# Engineering a Nanobody Against an Hpt Domain

The target was an Hpt domain-containing protein from Alphaproteobacteria.

Target sequence: MIDWSRVIELRAEVGAEDFDEVIELFLEEVGEVIDRLQQGPDPENLEQDLHFLKGSALSLGFKTFSVLCQDGERKSAQGLAETVNVEQIVTEFDASKTVFLSEVKQRIAA

Starting nanobody, numbered sequentially rather than by an antibody scheme: QVQLVETGGGLVQPGGSLRLSCAASGFSTDYPFTGWARQVPGKGLEWVSYILLRRFVFYQSSVKGRFTISRDNAKSTVYLQMNSLKPEDTAVYYCARMDVYEDDDGEASLGFYWGQGTQVTVSS

Predicted starting complex, target first:
Amino acid sequence: MIDWSRVIELRAEVGAEDFDEVIELFLEEVGEVIDRLQQGPDPENLEQDLHFLKGSALSLGFKTFSVLCQDGERKSAQGLAETVNVEQIVTEFDASKTVFLSEVKQRIAA
Amino acid sequence: QVQLVETGGGLVQPGGSLRLSCAASGFSTDYPFTGWARQVPGKGLEWVSYILLRRFVFYQSSVKGRFTISRDNAKSTVYLQMNSLKPEDTAVYYCARMDVYEDDDGEASLGFYWGQGTQVTVSS
Repeated sequence: MIDWSRVIELRAEVGAEDFDEVIELFLEEVGEVIDRLQQGPDPENLEQDLHFLKGSALSLGFKTFSVLCQDGERKSAQGLAETVNVEQIVTEFDASKTVFLSEVKQRIAA
Repeated sequence: QVQLVETGGGLVQPGGSLRLSCAASGFSTDYPFTGWARQVPGKGLEWVSYILLRRFVFYQSSVKGRFTISRDNAKSTVYLQMNSLKPEDTAVYYCARMDVYEDDDGEASLGFYWGQGTQVTVSS
């Protein structure tokens, strides 16, 4: 679900003093896109939204979520945007976010 | 192929200004990270400024208020406007960017890319 080695890498890249703020901004920006998808995905923007979510997920170590975003992006690129399981994508984000927030302090304290 | 090309470096007097440009080709238009690092002589590489995702902008404390990062997505270009330059800003400046690629197995992966660098020299 979460690639904790990537999370530790991110912390080193942005600096420990900025890490908490960076995480909050990641989750806020991703969350805004997720909220928009829940309210009704726009087929014309879905490929771009899933591309953004994929890149953000990889950066944050949300591995399972990134795979779902990549699959949805591929479907959207093939003209199959209406077949994308947006509910599954949203559910996985919420689950990944919950696990991440509950474990991150323990995982980075090594 | 992915390429980052820096321009705009040079020699300038203290208090002067320079604008660095980083032109990218082969990258997507919606990437998670882009920014500038510098190599000060005799020191390690340090972050100067970067844009994370769509909205977060970081500035190193020594350049905050003097330097401004911006991007023009239509031109795939990132800028660093450097004002009120000081001798301690003398460094090689590198453009950096993360982007997503598909590996040979079709799995999405994260790549971190660097330009070749441009020299900035601040001297009387």

All structures and binding outcomes described here are computational predictions, and none has been measured.

## CDR2 and its supporting loops

The first mutant combined L52R in CDR2 with L110V and F112L in CDR3, and ranked far below the starting design, which remained the baseline. Binder Leu52 had rested against target Val22 and Phe26, whereas binder Leu110 and Phe112 made only glancing contacts. The mutant could not be placed reliably on the target. Forcing a charged arginine into a hydrophobic patch was a plausible cause, although the mutations were not tested separately.

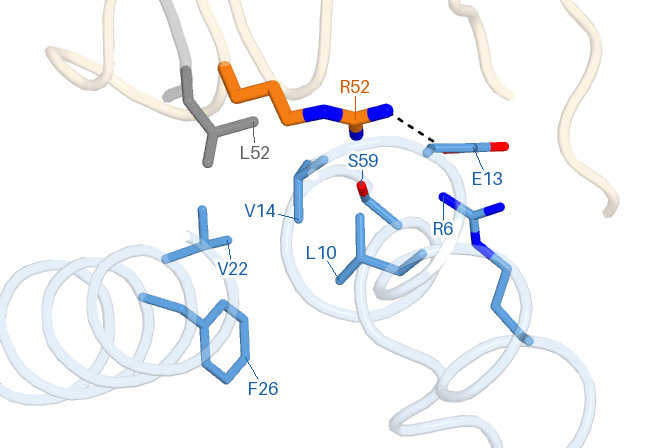
L52R near target Val22 and Phe26, with the old side chain in gray, the new one in orange and target residues in blue. These views use one predicted model apiece and draw its polar contacts as dashes; some don't hold up in repeat predictions, and the text doesn't count them.

Together, D30G, L52P and R54W were predicted to impair binding. Binder Pro52 reached target Phe26 but no longer Val22, and binder Gly30 gave up target Phe52. Binder Trp54 still lay against Phe52 but lacked the backbone hydrogen bond to target Glu29. New packing elsewhere, on target Val14 and Val22, apparently did not compensate.

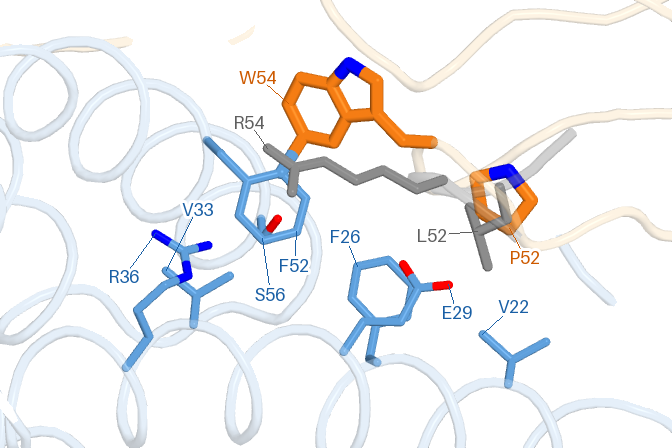
R54W and L52P beside target Val22, Phe26, Glu29 and Phe52.

A mutant carrying D30T, R54H and R55E ranked much worse and yielded no dependable model of the complex. In the baseline, binder Arg55 formed salt bridges with target Glu29 and Glu32. Reversing its charge probably set acid against acid, though the other mutations may also have disturbed packing on target Phe52.

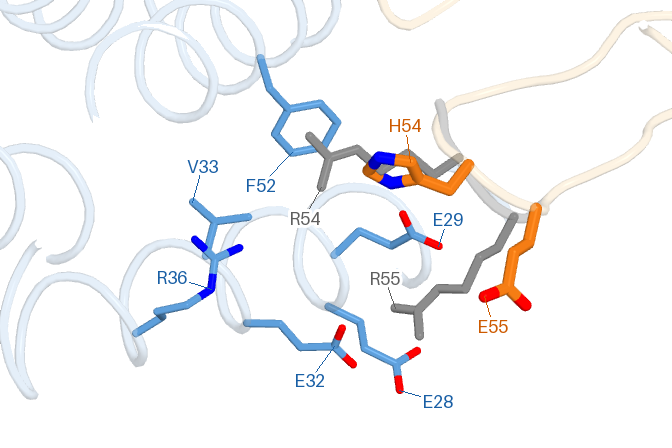
R54H and R55E near target Glu29, Glu32, Arg36 and Phe52.

With R55S, F58Y and L110E, predicted affinity was far lower, and the binding geometry was again uncertain. Serine could not reproduce the salt bridges of binder Arg55, while glutamate introduced a charge where binder Leu110 had brushed target Arg6, Leu58 and Ser59. Binder Phe58 had only grazed target Asp18. No single cause could be identified.

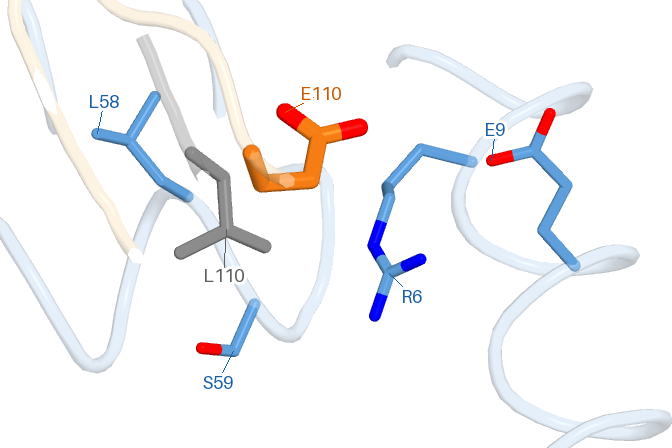
L110E beside target Arg6, Glu9, Leu58 and Ser59.

## The CDR3 and CDR1 contacts

The single mutation A108P ranked higher and became the baseline. Binder Ala108 had touched target Lys54 and made a backbone hydrogen bond to target Gln70. Proline nestled against target Lys54, Ser66, Val67 and Gln70, with its backbone bonded to Lys63. Its ring probably filled this surface more fully and may have stiffened CDR3 in a suitable shape. Binder Thr29 and Glu107 also gained packing on target His51 and Lys63, respectively.

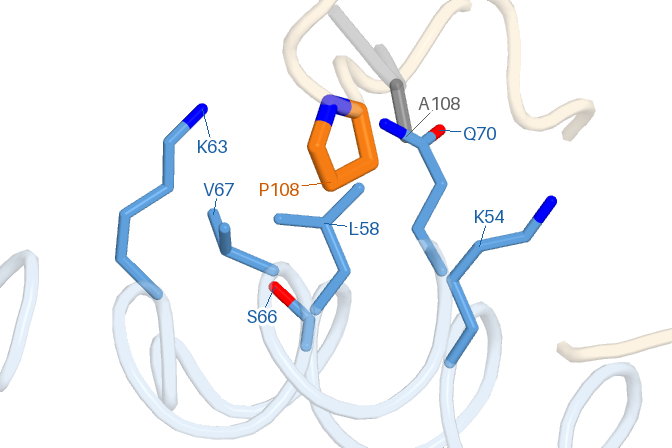
A108P among target Lys54, Lys63, Ser66, Val67 and Gln70.

F33W in CDR1 ranked lower than this new baseline. Binder Phe33 had no persistent target contact, and tryptophan merely skimmed target Glu13 and Ser59. Meanwhile, backbone hydrogen bonds from binder Arg54 to target Glu29 and from binder Gly106 to target Gln70 disappeared. In this setting, the larger ring may have shifted the neighboring loops.

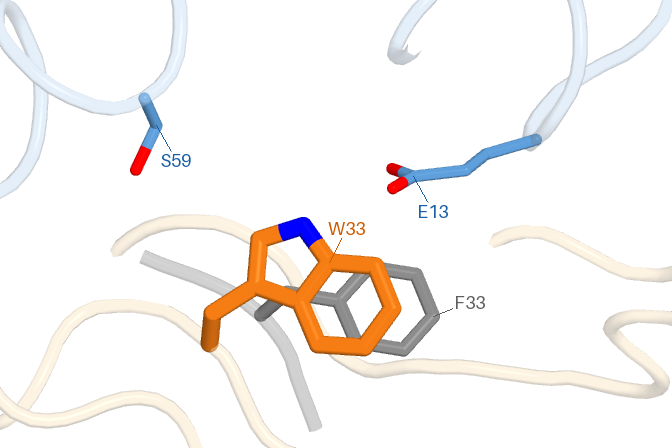
F33W with target Glu13 and Ser59.

S109E left the ranking essentially unchanged and was not retained. Binder Ser109 had lightly touched target Leu58, whereas glutamate formed a salt bridge with target Lys63. However, binder Pro32 lost its packing on target Gly55, and binder Gly106 its bond to target Gln70, so gains and losses may have cancelled.

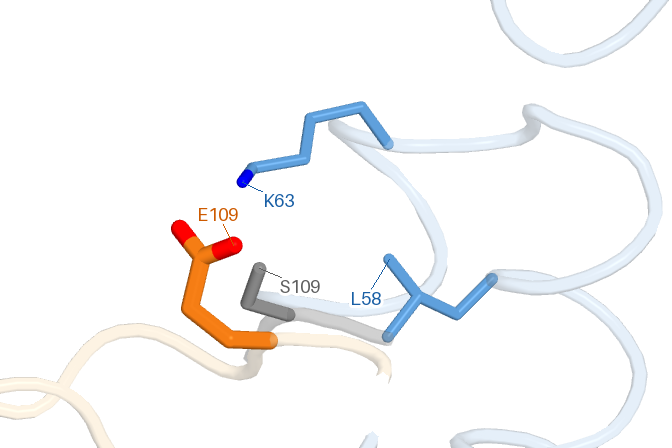
S109E with target Leu58 and Lys63.

The combination of S28T, P32V and R55S also ranked level with the baseline, which stayed in place. Binder Thr28 preserved the backbone bond to target His51, and binder Val32 still covered target Gly55. Binder Ser55 replaced the salt bridges to target Glu29 and Glu32 with a hydrogen bond to Glu29. A positive charge therefore seemed dispensable here when a polar contact remained, suggesting that R55S alone did not explain the earlier steep fall.

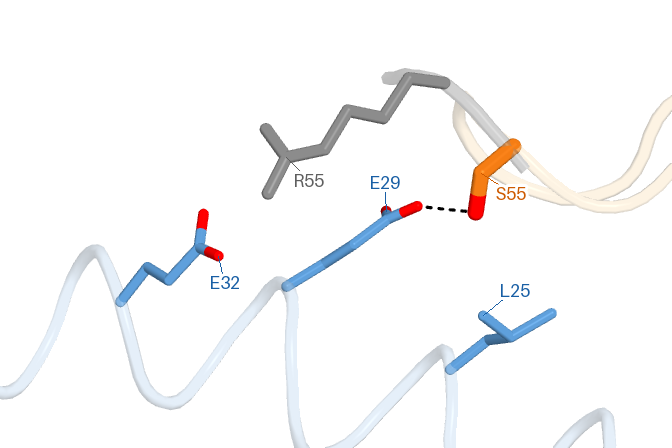
R55S near target Leu25, Glu29 and Glu32.

Introducing T29Y, R55N and G106W lowered predicted affinity. Binder Tyr29 leaned on target His51 and Gly55 but lacked threonine's hydrogen bond to His51. Binder Asn55 made no lasting contact, and binder Trp106 kept the backbone bond to target Gln70 while losing that to Arg74. Polar contacts were thus lost in every loop, which probably outweighed the added packing.

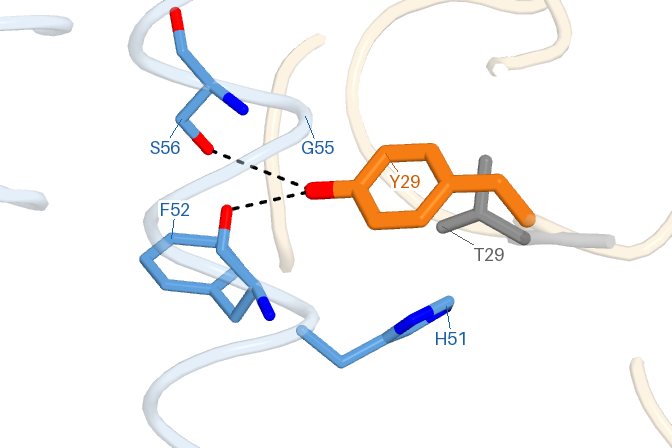
T29Y beside target His51, Phe52 and Gly55.

## The flanks of the interface

The mutant with T29S, R54P and F56Y ranked worse. Binder Phe56 had contacted target Leu25, and tyrosine extended this to target Val22 and Asp18, hydrogen-bonding to the latter. However, binder Ser29 scarcely reached target His51, and binder Pro54 lost the backbone bond to target Glu29, as might be expected of a residue with no amide hydrogen. These losses may have masked any benefit from tyrosine.

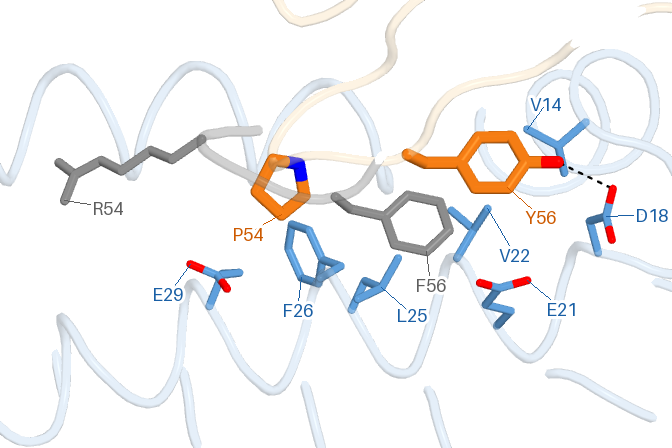
F56Y and R54P with target Asp18, Val22, Leu25 and Glu29.

G106E, E107D and L110Q together were predicted to impair binding severely. Binder Glu106 lost glycine's backbone bonds to target Gln70 and Arg74, the shorter binder Asp107 no longer bridged to target Lys63, and binder Gln110 retained target Arg6 but not Leu58. Binder Glu102 also switched its salt bridge from target Arg74 to Lys54, suggesting that CDR3 had settled into a less favorable position.

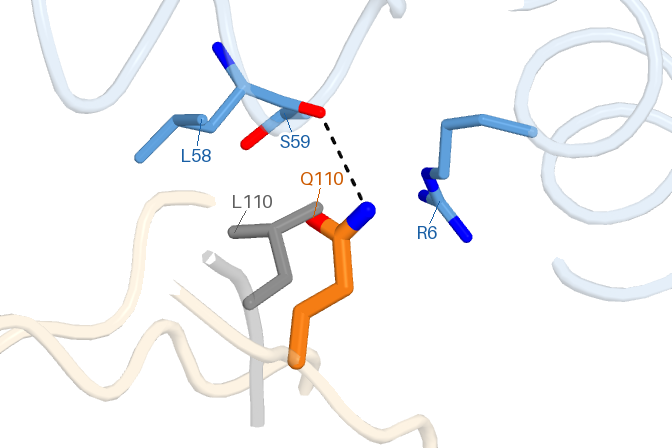
L110Q beside target Arg6, Leu58 and Ser59.

Combining F33W, F56Y and F112W gave a higher rank, and all three were carried forward with A108P. Binder Trp33 now lay against target Glu13 and Val14, and binder Tyr56 contacted target Glu21 as well as Leu25. Where binder Phe112 had only grazed Glu13, tryptophan both packed and hydrogen-bonded. These larger aromatics offer broad surfaces with polar groups, plausibly suiting a partly acidic site. Because F33W alone had ranked lower, its effect may have depended on its partners, or they may have outweighed it.

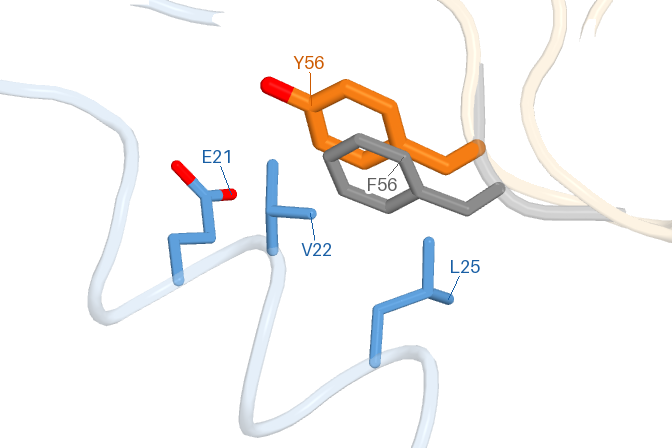
F56Y with target Glu21, Val22 and Leu25.

On its own, T29S ranked below the updated baseline. Binder Thr29 had rested on target His51, but serine, lacking the methyl group, held no steady contact. Binder Asp30 gained a backbone bond to His51, while binder Gly106 lost its bond to target Gln70. Disengaging this position may have unsettled the wider interface.

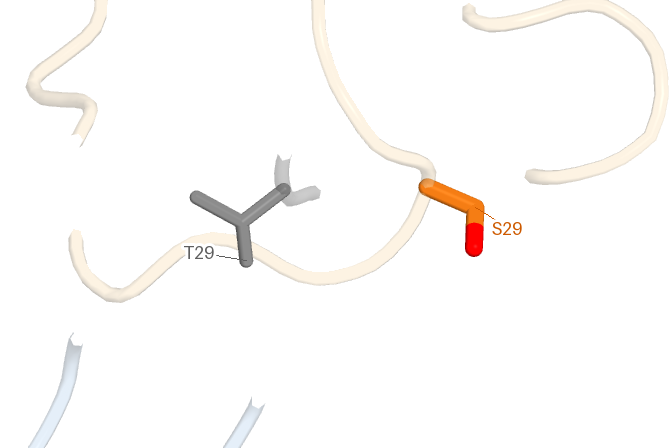
T29S, with the old binder laid onto the new pose and no target residue close enough to be drawn.

S109T made no appreciable difference to predicted affinity and was not adopted. Threonine kept serine's faint contact with target Leu58 and added an equally faint one with Lys63, consistent with a peripheral position.

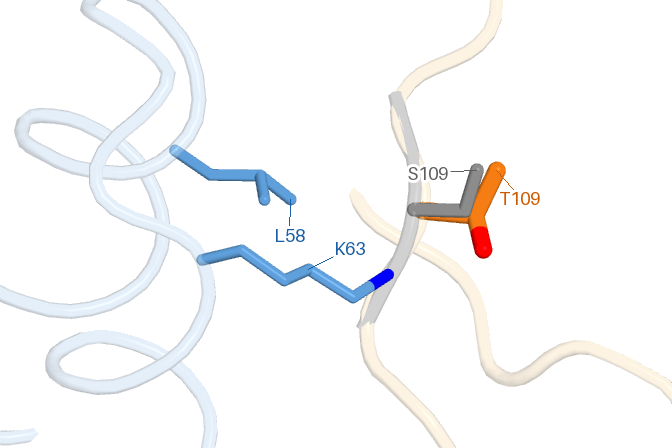
S109T near target Leu58 and Lys63.

A mutant bearing S28T, T29S and P32I ranked about the same, leaving the baseline unchanged. Binder Thr28 and Ile32 maintained the contacts with target His51 and Gly55, respectively. This time binder Ser29 hydrogen-bonded to His51, and binder Tyr31 bonded to that residue's backbone. Serine thus seemed tolerable when its surroundings kept it engaged with the histidine.

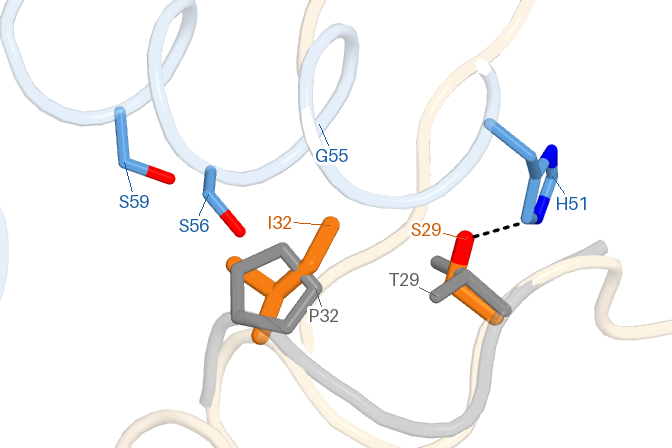
P32I and T29S beside target His51, Gly55, Ser56 and Ser59.

## The central helix and its neighbors

Y31P, M98L and S109T were jointly predicted to improve binding and entered the baseline. Their own contacts did not explain the gain: binder Pro31 lost tyrosine's packing on target Phe52, while binder Leu98 and Thr109 touched the target only lightly, like their predecessors. Elsewhere, binder Thr29 gained a backbone bond to target His51, and binder Asp30 and Glu102 packed against target Phe52 and Gln70, respectively. The benefit may have come indirectly through loop shape.

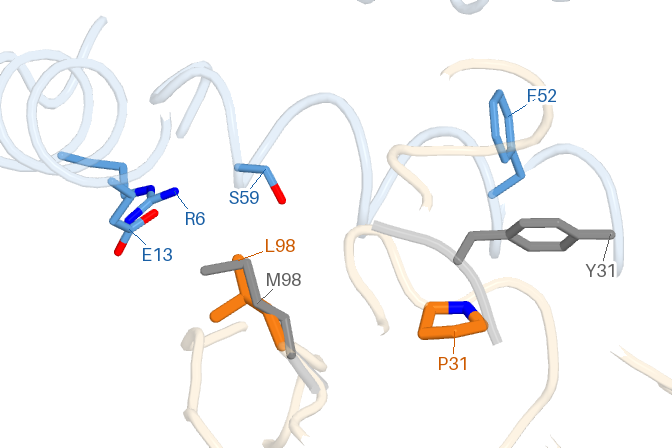
M98L and Y31P with target Arg6, Glu13, Phe52 and Ser59.

R54M ranked worse. Methionine removed the positive charge near target Arg36, kept the backbone bond to target Glu29, and packed against both Glu29 and Phe52. Although this looked favorable locally, binder Thr29 lost its bond to target His51 and binder Asp30 its contact with Phe52. Arginine may therefore have helped to position CDR1.

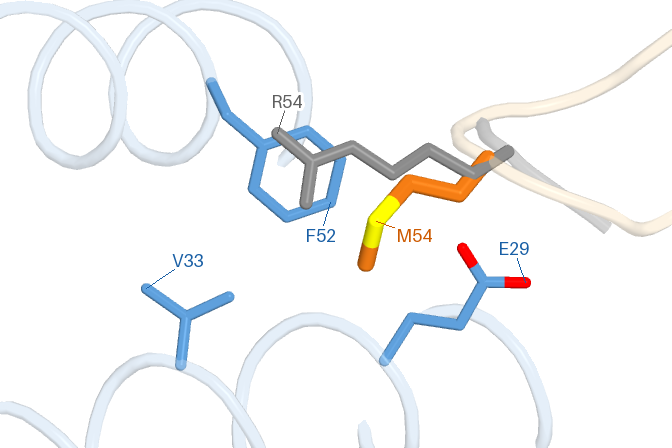
R54M beside target Glu29, Val33 and Phe52.

With L52D, L53Y and V100Y, the ranking fell sharply and no credible bound arrangement emerged. Binder Leu52 and Leu53 had together covered target Val22, Phe26, Glu29, Phe52 and Ser56, while binder Val100 sat against target Lys54 and Leu58. Burying an aspartate and crowding these sites with tyrosines could each have disrupted the fit.

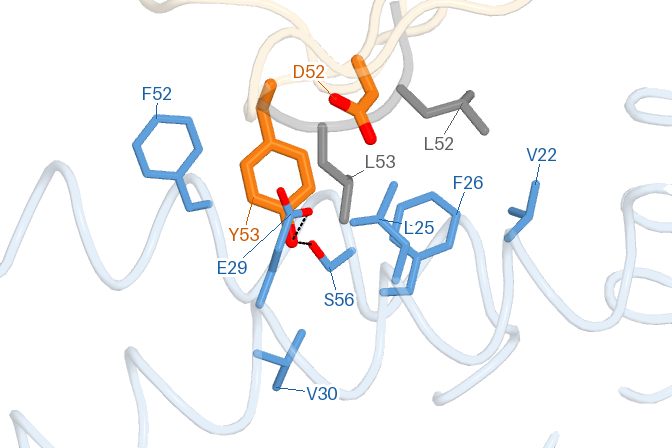
L53Y and L52D among target Val22, Phe26, Glu29, Phe52 and Ser56.

The mutant with D30L, E102W and G106T ranked far lower. Binder Leu30 preserved packing on target Phe52, which pointed to CDR3 as the likelier cause. Binder Trp102 lost glutamate's salt bridge to target Arg74 and its packing on Gln70, and binder Thr106 lost the backbone bonds to both. Bonds from binder Pro108 to target Lys63 and from binder Thr29 to target His51 also vanished.

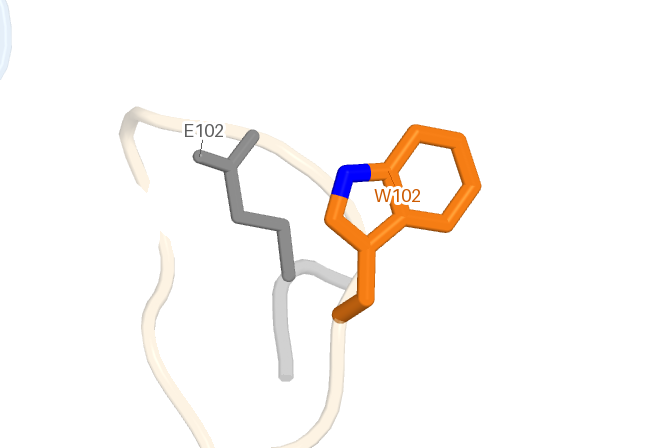
E102W, with the old binder superimposed on the new pose and no target residue near enough to be shown.

## The complete interface

The best design carried Y31P, F33W, F56Y, M98L, A108P, S109T and F112W. It ranked far above the starting nanobody, and its interface was predicted with confidence.

Final sequence: QVQLVETGGGLVQPGGSLRLSCAASGFSTDPPWTGWARQVPGKGLEWVSYILLRRYVFYQSSVKGRFTISRDNAKSTVYLQMNSLKPEDTAVYYCARLDVYEDDDGEPTLGWYWGQGTQVTVSS

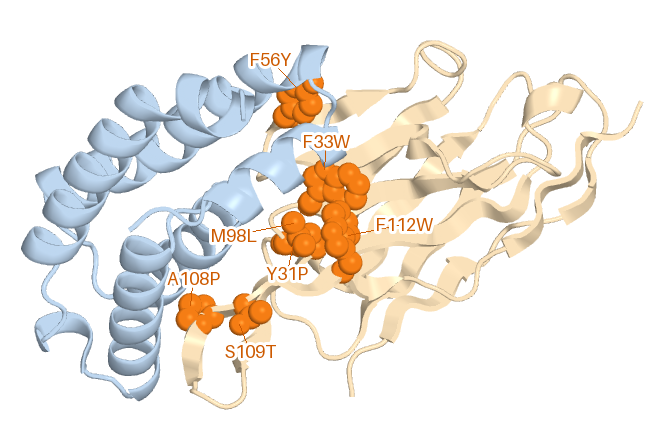
The final complex, with the target in pale blue, the binder in pale orange and side chains that differ from the start as orange spheres.

The predictions favored a hydrophobic center, with binder Leu52 and Leu53 against target Val22, Phe26 and Phe52, and binder Val100 and Leu110 against target Leu58. Beside it, they favored arginine at binder position 54 and a residue at 55 able to bond to target Glu29, either arginine or, in one combination, serine. CDR1 fared best when it stayed engaged with target His51.

In CDR3, proline at position 108 was the only individually demonstrated gain. The preferred loop also kept Glu102 and Glu107 opposite target Arg74 and Lys63, and Gly106 for backbone bonds to target Gln70 and Arg74. Binder Trp33, Tyr56 and Trp112 were favored as a group, covering target Glu13, Val14, Glu21 and Leu25. Binder positions 28, 32 and 109 tolerated the substitutions tried.

The predictions disfavored combinations that put charge at binder position 52, an acid at 55, proline at 54, a polar residue at 110, or larger side chains at 53, 100, 102 or 106. Across the interface, a new local contact was seldom favored when it came at the expense of established backbone hydrogen bonds.